Student: What surface does the binder cover on this target, a carboxypeptidase regulatory-like domain-containing protein from Planctomycetaceae? Here are the sequences.

Target: MYLMSRQFCFMAIMLGASLCLPACSQQTGPERFRVSGTVTYEGEPVPAGSISFEPDSSKGNSGPGTLVEIHDGKFDTGTRKGVIEGAMIARIIGYDGVKLPESDLGKTIFPQKSVSLELPAEDSTQDIELTADK

Starting minibinder: SDYLFMATPDGYAVQIRAKNGDIVQIFIKDGKPTKAAVFDKNGENPKTFDVKSKKFKKFLKDNEKYFSDDAKKVMEQVLGIKFSKLQ

Co-folded model of the target and the binder:
């Protein structure tokens, strides 16, 4: 509740679009569903990384994205931080998990991969198998 | 779109796709910006910044020309900054 300063509600908000940024802990918006699963590269669990679930606008989807971390080849958005349904591009970044001065996650172990998904309107499991060719 | 709001485990992020192909993710926890991650479009050359650091402010100034006006407005609101006042 650290954004609940009632004093700042007196500020003249001249631009209506800036008044309702959807990122401000709002519960309104499209329904989200828990997505969990595994991520492998060449058959091995991806040690560390992230998945960005992005609505695929080329297929007519829109709305908020969801970013989730990969830990030892597994990810779980949980229920509160779920993913909207429909056509998605999942962008996967994988790291070796060996901390460096410039990067807490280490070196990339593959160029970023993009996977097209169709997410159902329900909680689901998505097991992602990456290869050097894909 | 030039930016995307994303739910994260600890809060949310604003992802900016810059005109030069760089990706900037600004992470917000408890309503406050904390860190930023920057990569090229292939996820290569990752960098992490404390959003209050001079290094991040320099990055923003040096790369301002690659951000759309809409992306800059969102970045200003989320970070509590003005690009015109960066040094």
């Amino acid at each position: 509740m650290y954004l609940m300063s009632r004093q700042f509600c007196f500020m003249a908000i001249m631009l209506g679009a800036s008044l309702c940024l959807p990122a401000c802990s709002q519960q309104t918006g499209p329904e989200r569903f828990r997505v969990s699963g595994t991520v492998t590269y060449e058959g091995e669990p991806v040690p560390a990384g992230s998945i960005s679930f992005e609505p695929d606008s080329s297929k007519g989807n829109s709305g908020p994205g969801t970013l989730v971390e990969i830990h030892d080849g597994k990810f779980d958005t949980g229920t509160r931080k779920g993913v909207i349904e429909g056509a998605m591009i999942a962008r996967i970044i994988g790291y070796d998990g060996v901390k460096l001065p410039e990067s807490d996650l280490g070196k990339t172990i593959f160029p970023q991969k993009s996977v097209s998904l169709e997410l159902p309107a329900e909680d689901s499991t998505q097991d992602i198998e990456l290869t050097a060719d894909k | 779109s030039d930016y995307l709001f994303m739910a994260t485990p600890d809060g949310y992020a604003v992802q900016i796709r810059a005109k030069n192909g760089d990706i900037v993710q600004i992470f917000i926890k408890d309503g406050k910006p904390t860190k930023a991650a920057v990569f090229d479009k292939n996820g290569e050359n990752p960098k992490t910044f404390d959003v209050k650091s001079k290094k991040f402010k320099k990055f923003l100034k040096d790369n301002e020309k690659y951000f759309s006006d809409d992306a800059k407005k969102v970045m200003e609101q989320v970070l509590g900054i003005k690009f015109s006042k960066l040094q």

Tutor: It covers several strands and their neighboring loops. Binder F5 and A7, in strand 1, form backbone hydrogen bonds along the target strand carrying G65 and L67. Binder Q15 and R17 engage target E54, while binder F39 and P46 rest against target I93 and Y95. Every structure and binding effect we discuss is computed, not measured. Each round tests one replacement on the template, meaning the best design so far.

Student: What does F39L do in the first round?

Tutor: Predicted affinity is essentially unchanged. Leucine in strand 4 leans on target I93 as phenylalanine does, suggesting that this hydrophobic contact does not need a ring. Elsewhere, the binder gains contacts with target K81 and T108, while its T8 leaves target L67. The template keeps F39.

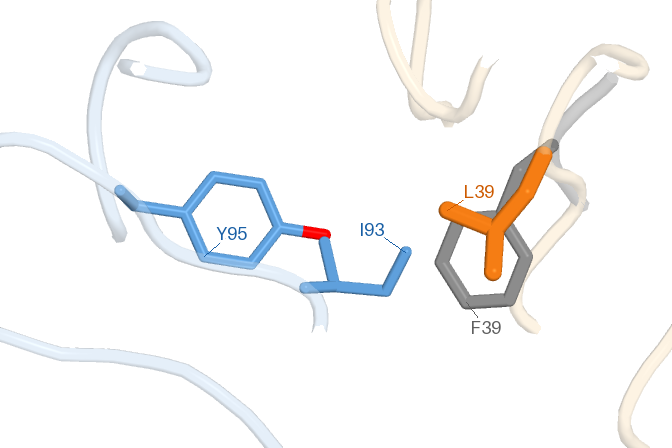
F39L near target I93 and Y95, with the old side chain gray, the new one orange and target residues blue. The close-ups each come from a single predicted structure, whose polar contacts are dashed; the description keeps to bonds found in a majority of the models.

Student: How does P46L fare?

Tutor: It is strongly disfavored by the calculation. The binder's loop proline lies against target Y95, and with leucine there is no reliable model of the complex. Proline restricts the backbone, so this template may depend on it to shape the loop. P46 stays.

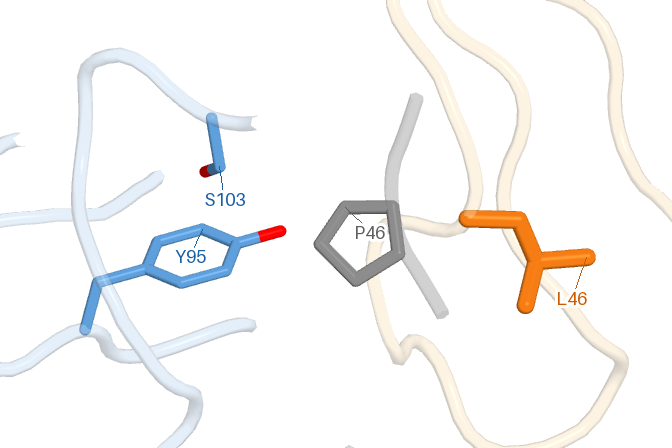
P46L laid onto the earlier design's pose, with target Y95 and S103.

Student: And F5L, in strand 1?

Tutor: It is predicted to weaken binding. The backbone hydrogen bond to target G65 survives, so the contacts do not explain the loss. We keep F5.

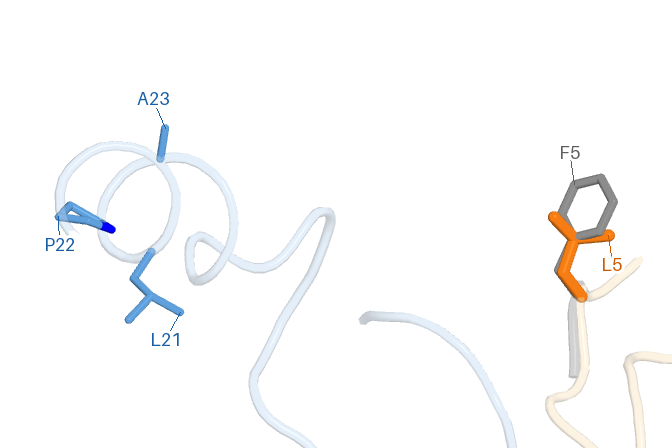
F5L with target L21, P22 and A23.

Student: What about F27M, in strand 3?

Tutor: Predicted affinity decreases. Both side chains touch target L67, but a flat, rigid ring may cover that leucine better than a flexible methionine can. The template is unchanged.

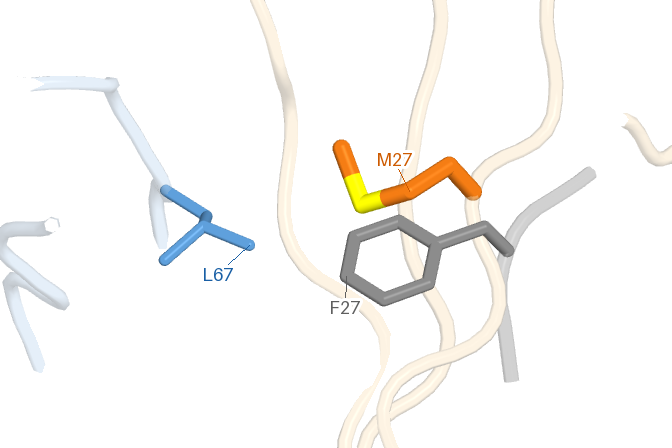
F27M beside target L67.

Student: What happens with Q15R, in strand 2?

Tutor: That variant is predicted to bind more weakly and is set aside. Glutamine hydrogen-bonds to target E54, whereas arginine leaves the binder's placement uncertain. A positive charge looks attractive next to a glutamate, but binder R17 already pairs with E54 and sits close to target R91. Another long, charged side chain may crowd the spot.

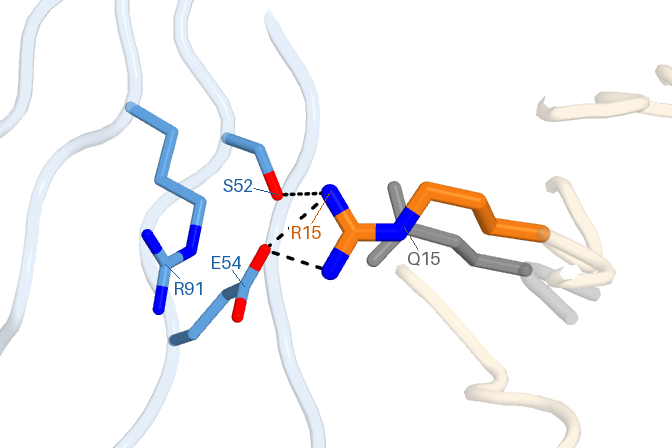
Q15R with target S52, E54 and R91.

Student: How about Q25R, in strand 3?

Tutor: It is predicted to destabilize the complex greatly. The glutamine only grazes target L67, yet the arginine variant has no dependable docking arrangement. Extra length and charge may be unwelcome by that hydrophobic residue, though the contacts cannot establish this. Q25 remains.

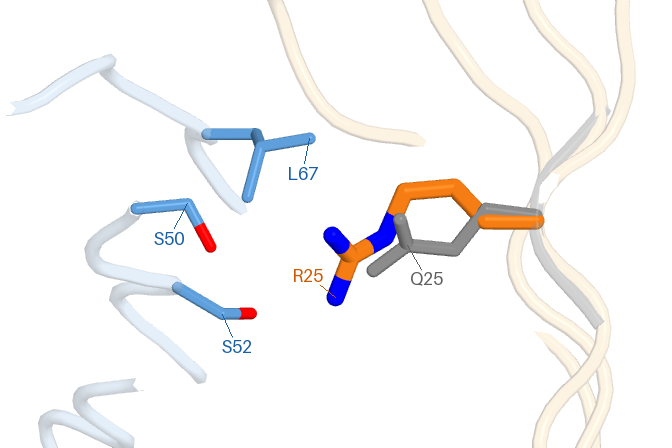
Q25R superimposed on the earlier design's pose, with target S50, S52 and L67.

Student: What does F27I give?

Tutor: The calculation disfavors it. Isoleucine is shorter and hardly reaches target L67, against which phenylalanine sits snugly. Together with the methionine result, this suggests that hydrophobicity alone is insufficient and that the ring's shape and reach matter. F27 is retained.

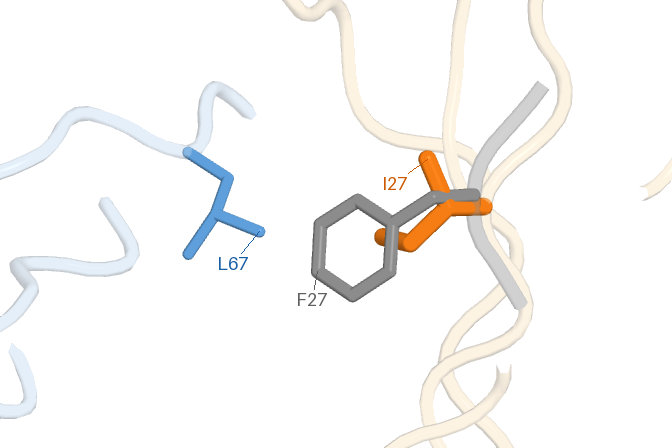
F27I beside target L67.

Student: And A7L, back in strand 1?

Tutor: Predicted affinity falls. The backbone bonds to target G65 and L67 hold, but the side chain trades alanine's contact with target K81 for one with R32. Binder M6 also picks up target S52. The new contacts evidently do not make the exchange worthwhile, so alanine stays.

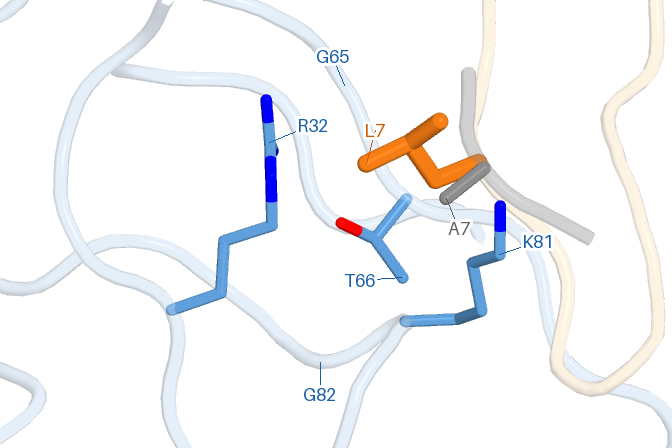
A7L among target R32, G65, T66, K81 and G82.

Student: What comes of A37R, in strand 4?

Tutor: It is predicted to strengthen binding. Alanine has no lasting contact with the target, while arginine forms a salt bridge with target E69 and lies against L105. That suits a side chain with a charged tip on a hydrocarbon stem. Binder G43 also gains a backbone hydrogen bond to target T108, and binder T48 now touches and hydrogen-bonds to target D104. The template takes on R37.

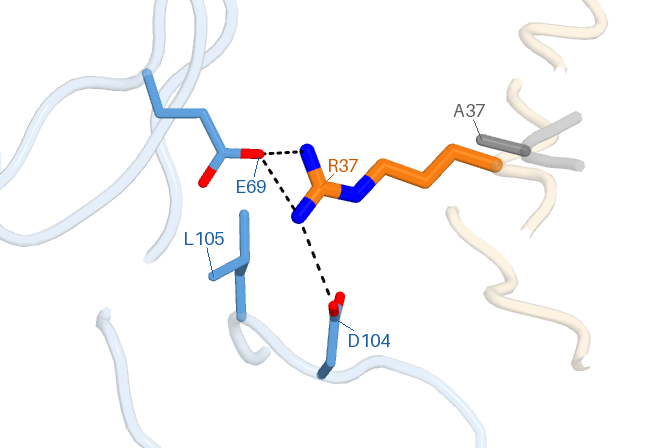
A37R with target E69, D104 and L105.

Student: On that template, what does A7F do?

Tutor: Predicted affinity drops sharply. Alanine supports the backbone pairing with target G65 and L67, but phenylalanine yields no trustworthy complex, leaving no new contacts to explain the loss. We keep A7.

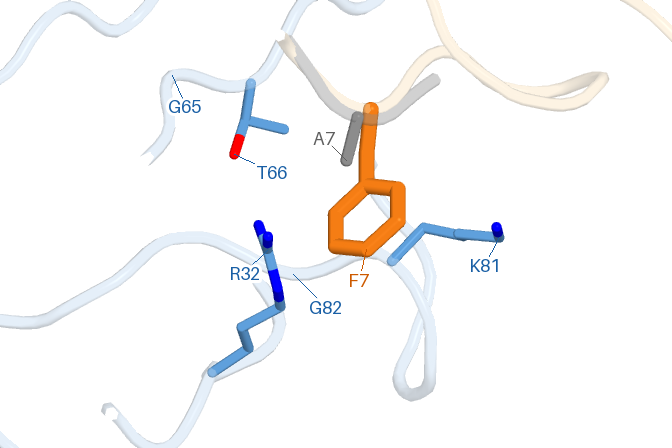
A7F laid onto the earlier design's pose, with target R32, G65, T66, K81 and G82.

Student: And its neighbor, with M6R?

Tutor: That design is predicted to bind much more weakly. Methionine lies along target G65, T66 and L67, in the middle of the strand pairing, and with arginine the binder finds no convincing position. Burying a charge there is probably costly. M6 stays.

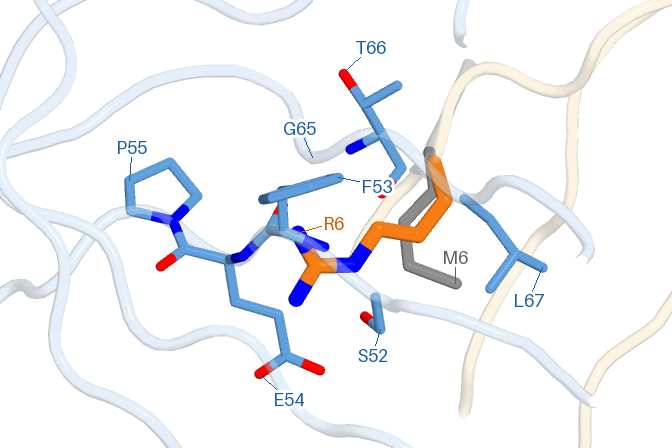
M6R superimposed on the earlier design's pose, with target S52 to P55 and G65 to L67.

Student: What does Q15R do now that R37 is present?

Tutor: It is heavily disfavored by the calculation and is dropped. Once more, a modelled hydrogen bond to target E54 gives way to an uncertain placement. Arginine has now fared poorly here on both templates.

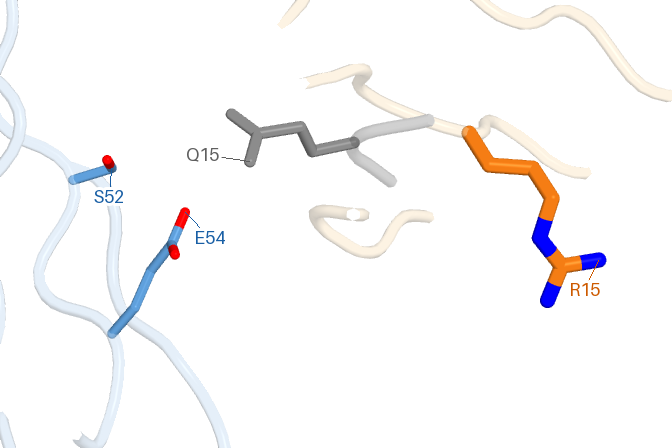
Q15R with target S52 and E54.

Student: What about Q15N?

Tutor: It is predicted to weaken binding greatly, and no reliable complex emerges. Asparagine keeps the amide but is one carbon shorter, so it may fall short of target E54. With arginine also disfavored, the position seems to need glutamine's combination of length and neutral hydrogen bonding. Q15 stays.

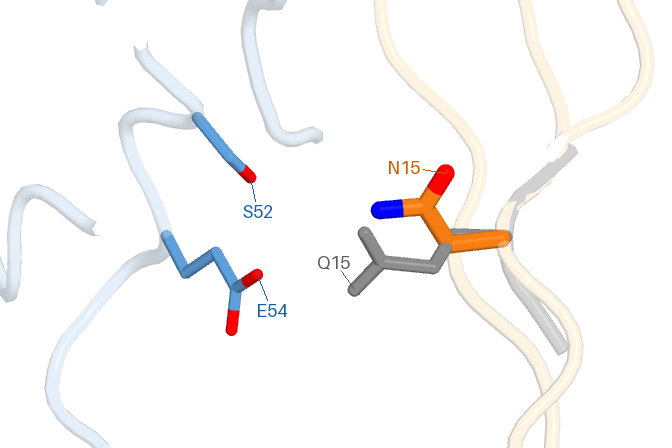
Q15N laid onto the earlier design's pose, with target S52 and E54.

Student: How does A7Y turn out?

Tutor: Predicted affinity increases, and Y7 joins the template. Tyrosine preserves the backbone bonds to target G65 and L67 and adds contact with R32 and P64. Aromatic rings often sit well against arginine and proline, but that cannot be the whole reason, since phenylalanine does so poorly on the same template. The hydroxyl may suit these partly polar surroundings, though no specific hydrogen bond accounts for the difference.

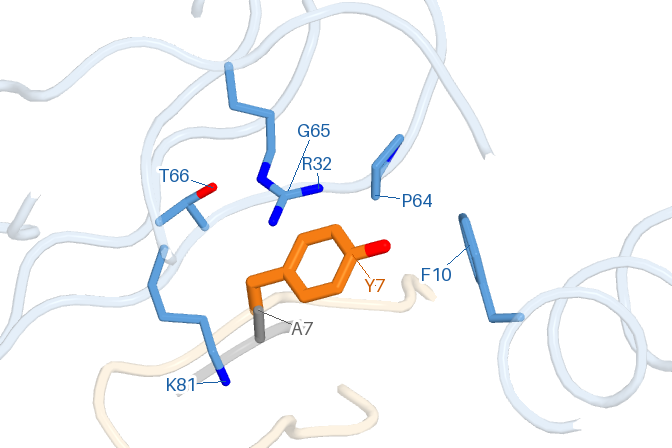
A7Y with target F10, R32, P64, G65, T66 and K81.

Student: What about P9K, in the loop after strand 1?

Tutor: The calculation strongly disfavors it. Proline brushes target L67 and K81, and lysine only skims K81. The binder shifts as a whole: its R37 loses a salt bridge that the template makes with target D104, along with the L105 contact, and its T48 no longer rests on D104. The cost seems to arise away from the replacement itself. P9 is kept.

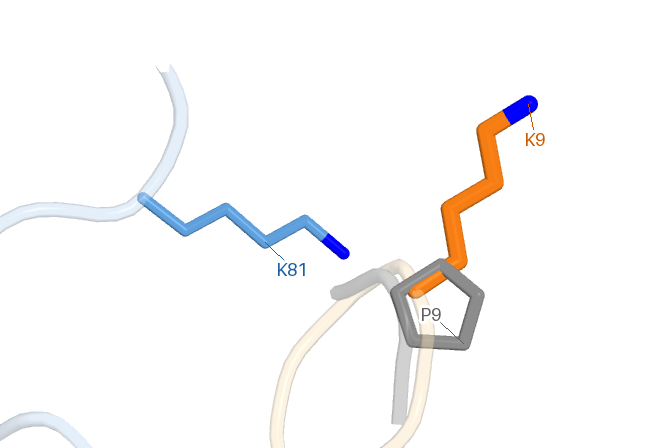
P9K near target K81, with the old binder laid onto the new pose.

Student: And K47R, in strand 5?

Tutor: The calculation is about neutral on it. Either side chain makes only glancing contact with target E102, so exchanging one positive residue for another probably alters little. The template retains K47.

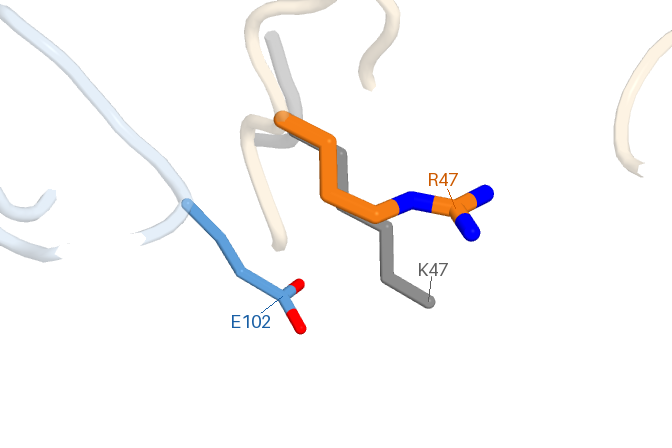
K47R near target E102.

Student: What does P46L do on the present template?

Tutor: It is predicted to stabilize the complex, and it is carried forward. Proline touches target Y95 and T108, while leucine keeps Y95 and reaches S103 and L105, extending the hydrophobic contact. The same replacement is strongly disfavored in the starting design, and the templates differ by Y7 and R37. Perhaps R37, which also touches L105, steadies this region enough for leucine to fit, but no variant separates its role from that of Y7.

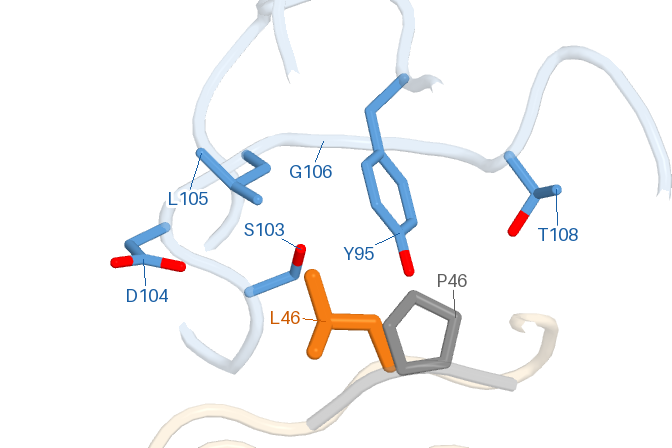
P46L with target Y95, S103, D104, L105, G106 and T108.

Student: And P9K with L46 in place?

Tutor: This variant is predicted to bind more tightly and becomes the template. Proline only brushes target L67, R80 and K81, whereas K9 makes a backbone hydrogen bond to K81, and binder T8 settles against target L67. Since the bond uses the backbone, the gain may owe more to loop geometry than to charge. L46 is the only difference from the earlier attempt, and it may hold the binder in place while this loop adjusts.

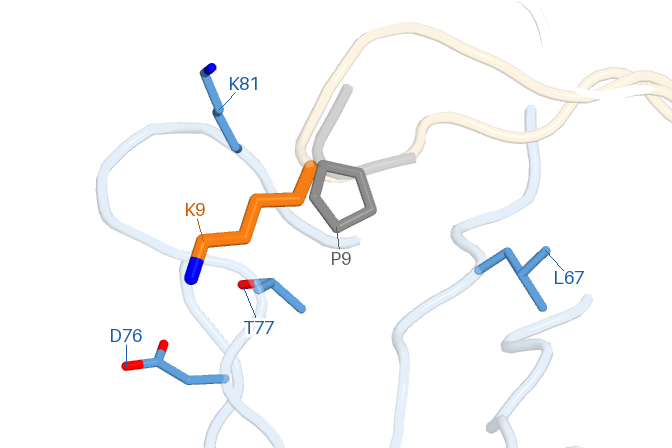
P9K with target L67, D76, T77 and K81.

Student: Which design is best overall?

Tutor: The one combining A7Y, P9K, A37R and P46L. Its modelled interface is confident, and its predicted affinity is far higher than that of the starting design.

Final minibinder: SDYLFMYTKDGYAVQIRAKNGDIVQIFIKDGKPTKARVFDKNGENLKTFDVKSKKFKKFLKDNEKYFSDDAKKVMEQVLGIKFSKLQ

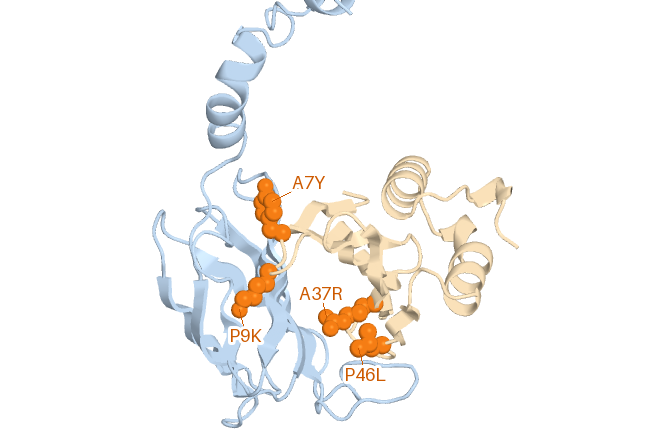
The final complex, with the target pale blue, the binder pale orange and side chains that differ from the start as orange spheres.

Student: So what does this target want from a binder?

Tutor: The predictions favor backbone pairing from binder positions 5 and 7 to target G65 and L67, with phenylalanine at 5 and tyrosine at 7, the latter against target R32 and P64. Around target L67 they favor methionine at 6 and phenylalanine at 27. Target E54 is best served by glutamine at 15, alongside the existing R17.

Farther along the surface, they favor arginine at 37, reaching the acidic E69 and D104 of the target and lying against its L105. Phenylalanine or leucine at 39 can cover target I93, and lysine and arginine do about equally well at 47. Leucine at 46 is favored with Y7 and R37 present, and lysine at 9 only once L46 is added too.

The predictions argue against arginine at 6, 15 or 25, asparagine at 15, leucine at 5, leucine or phenylalanine at 7, and methionine or isoleucine at 27. They also caution against replacing either loop proline before the supporting residues are in place.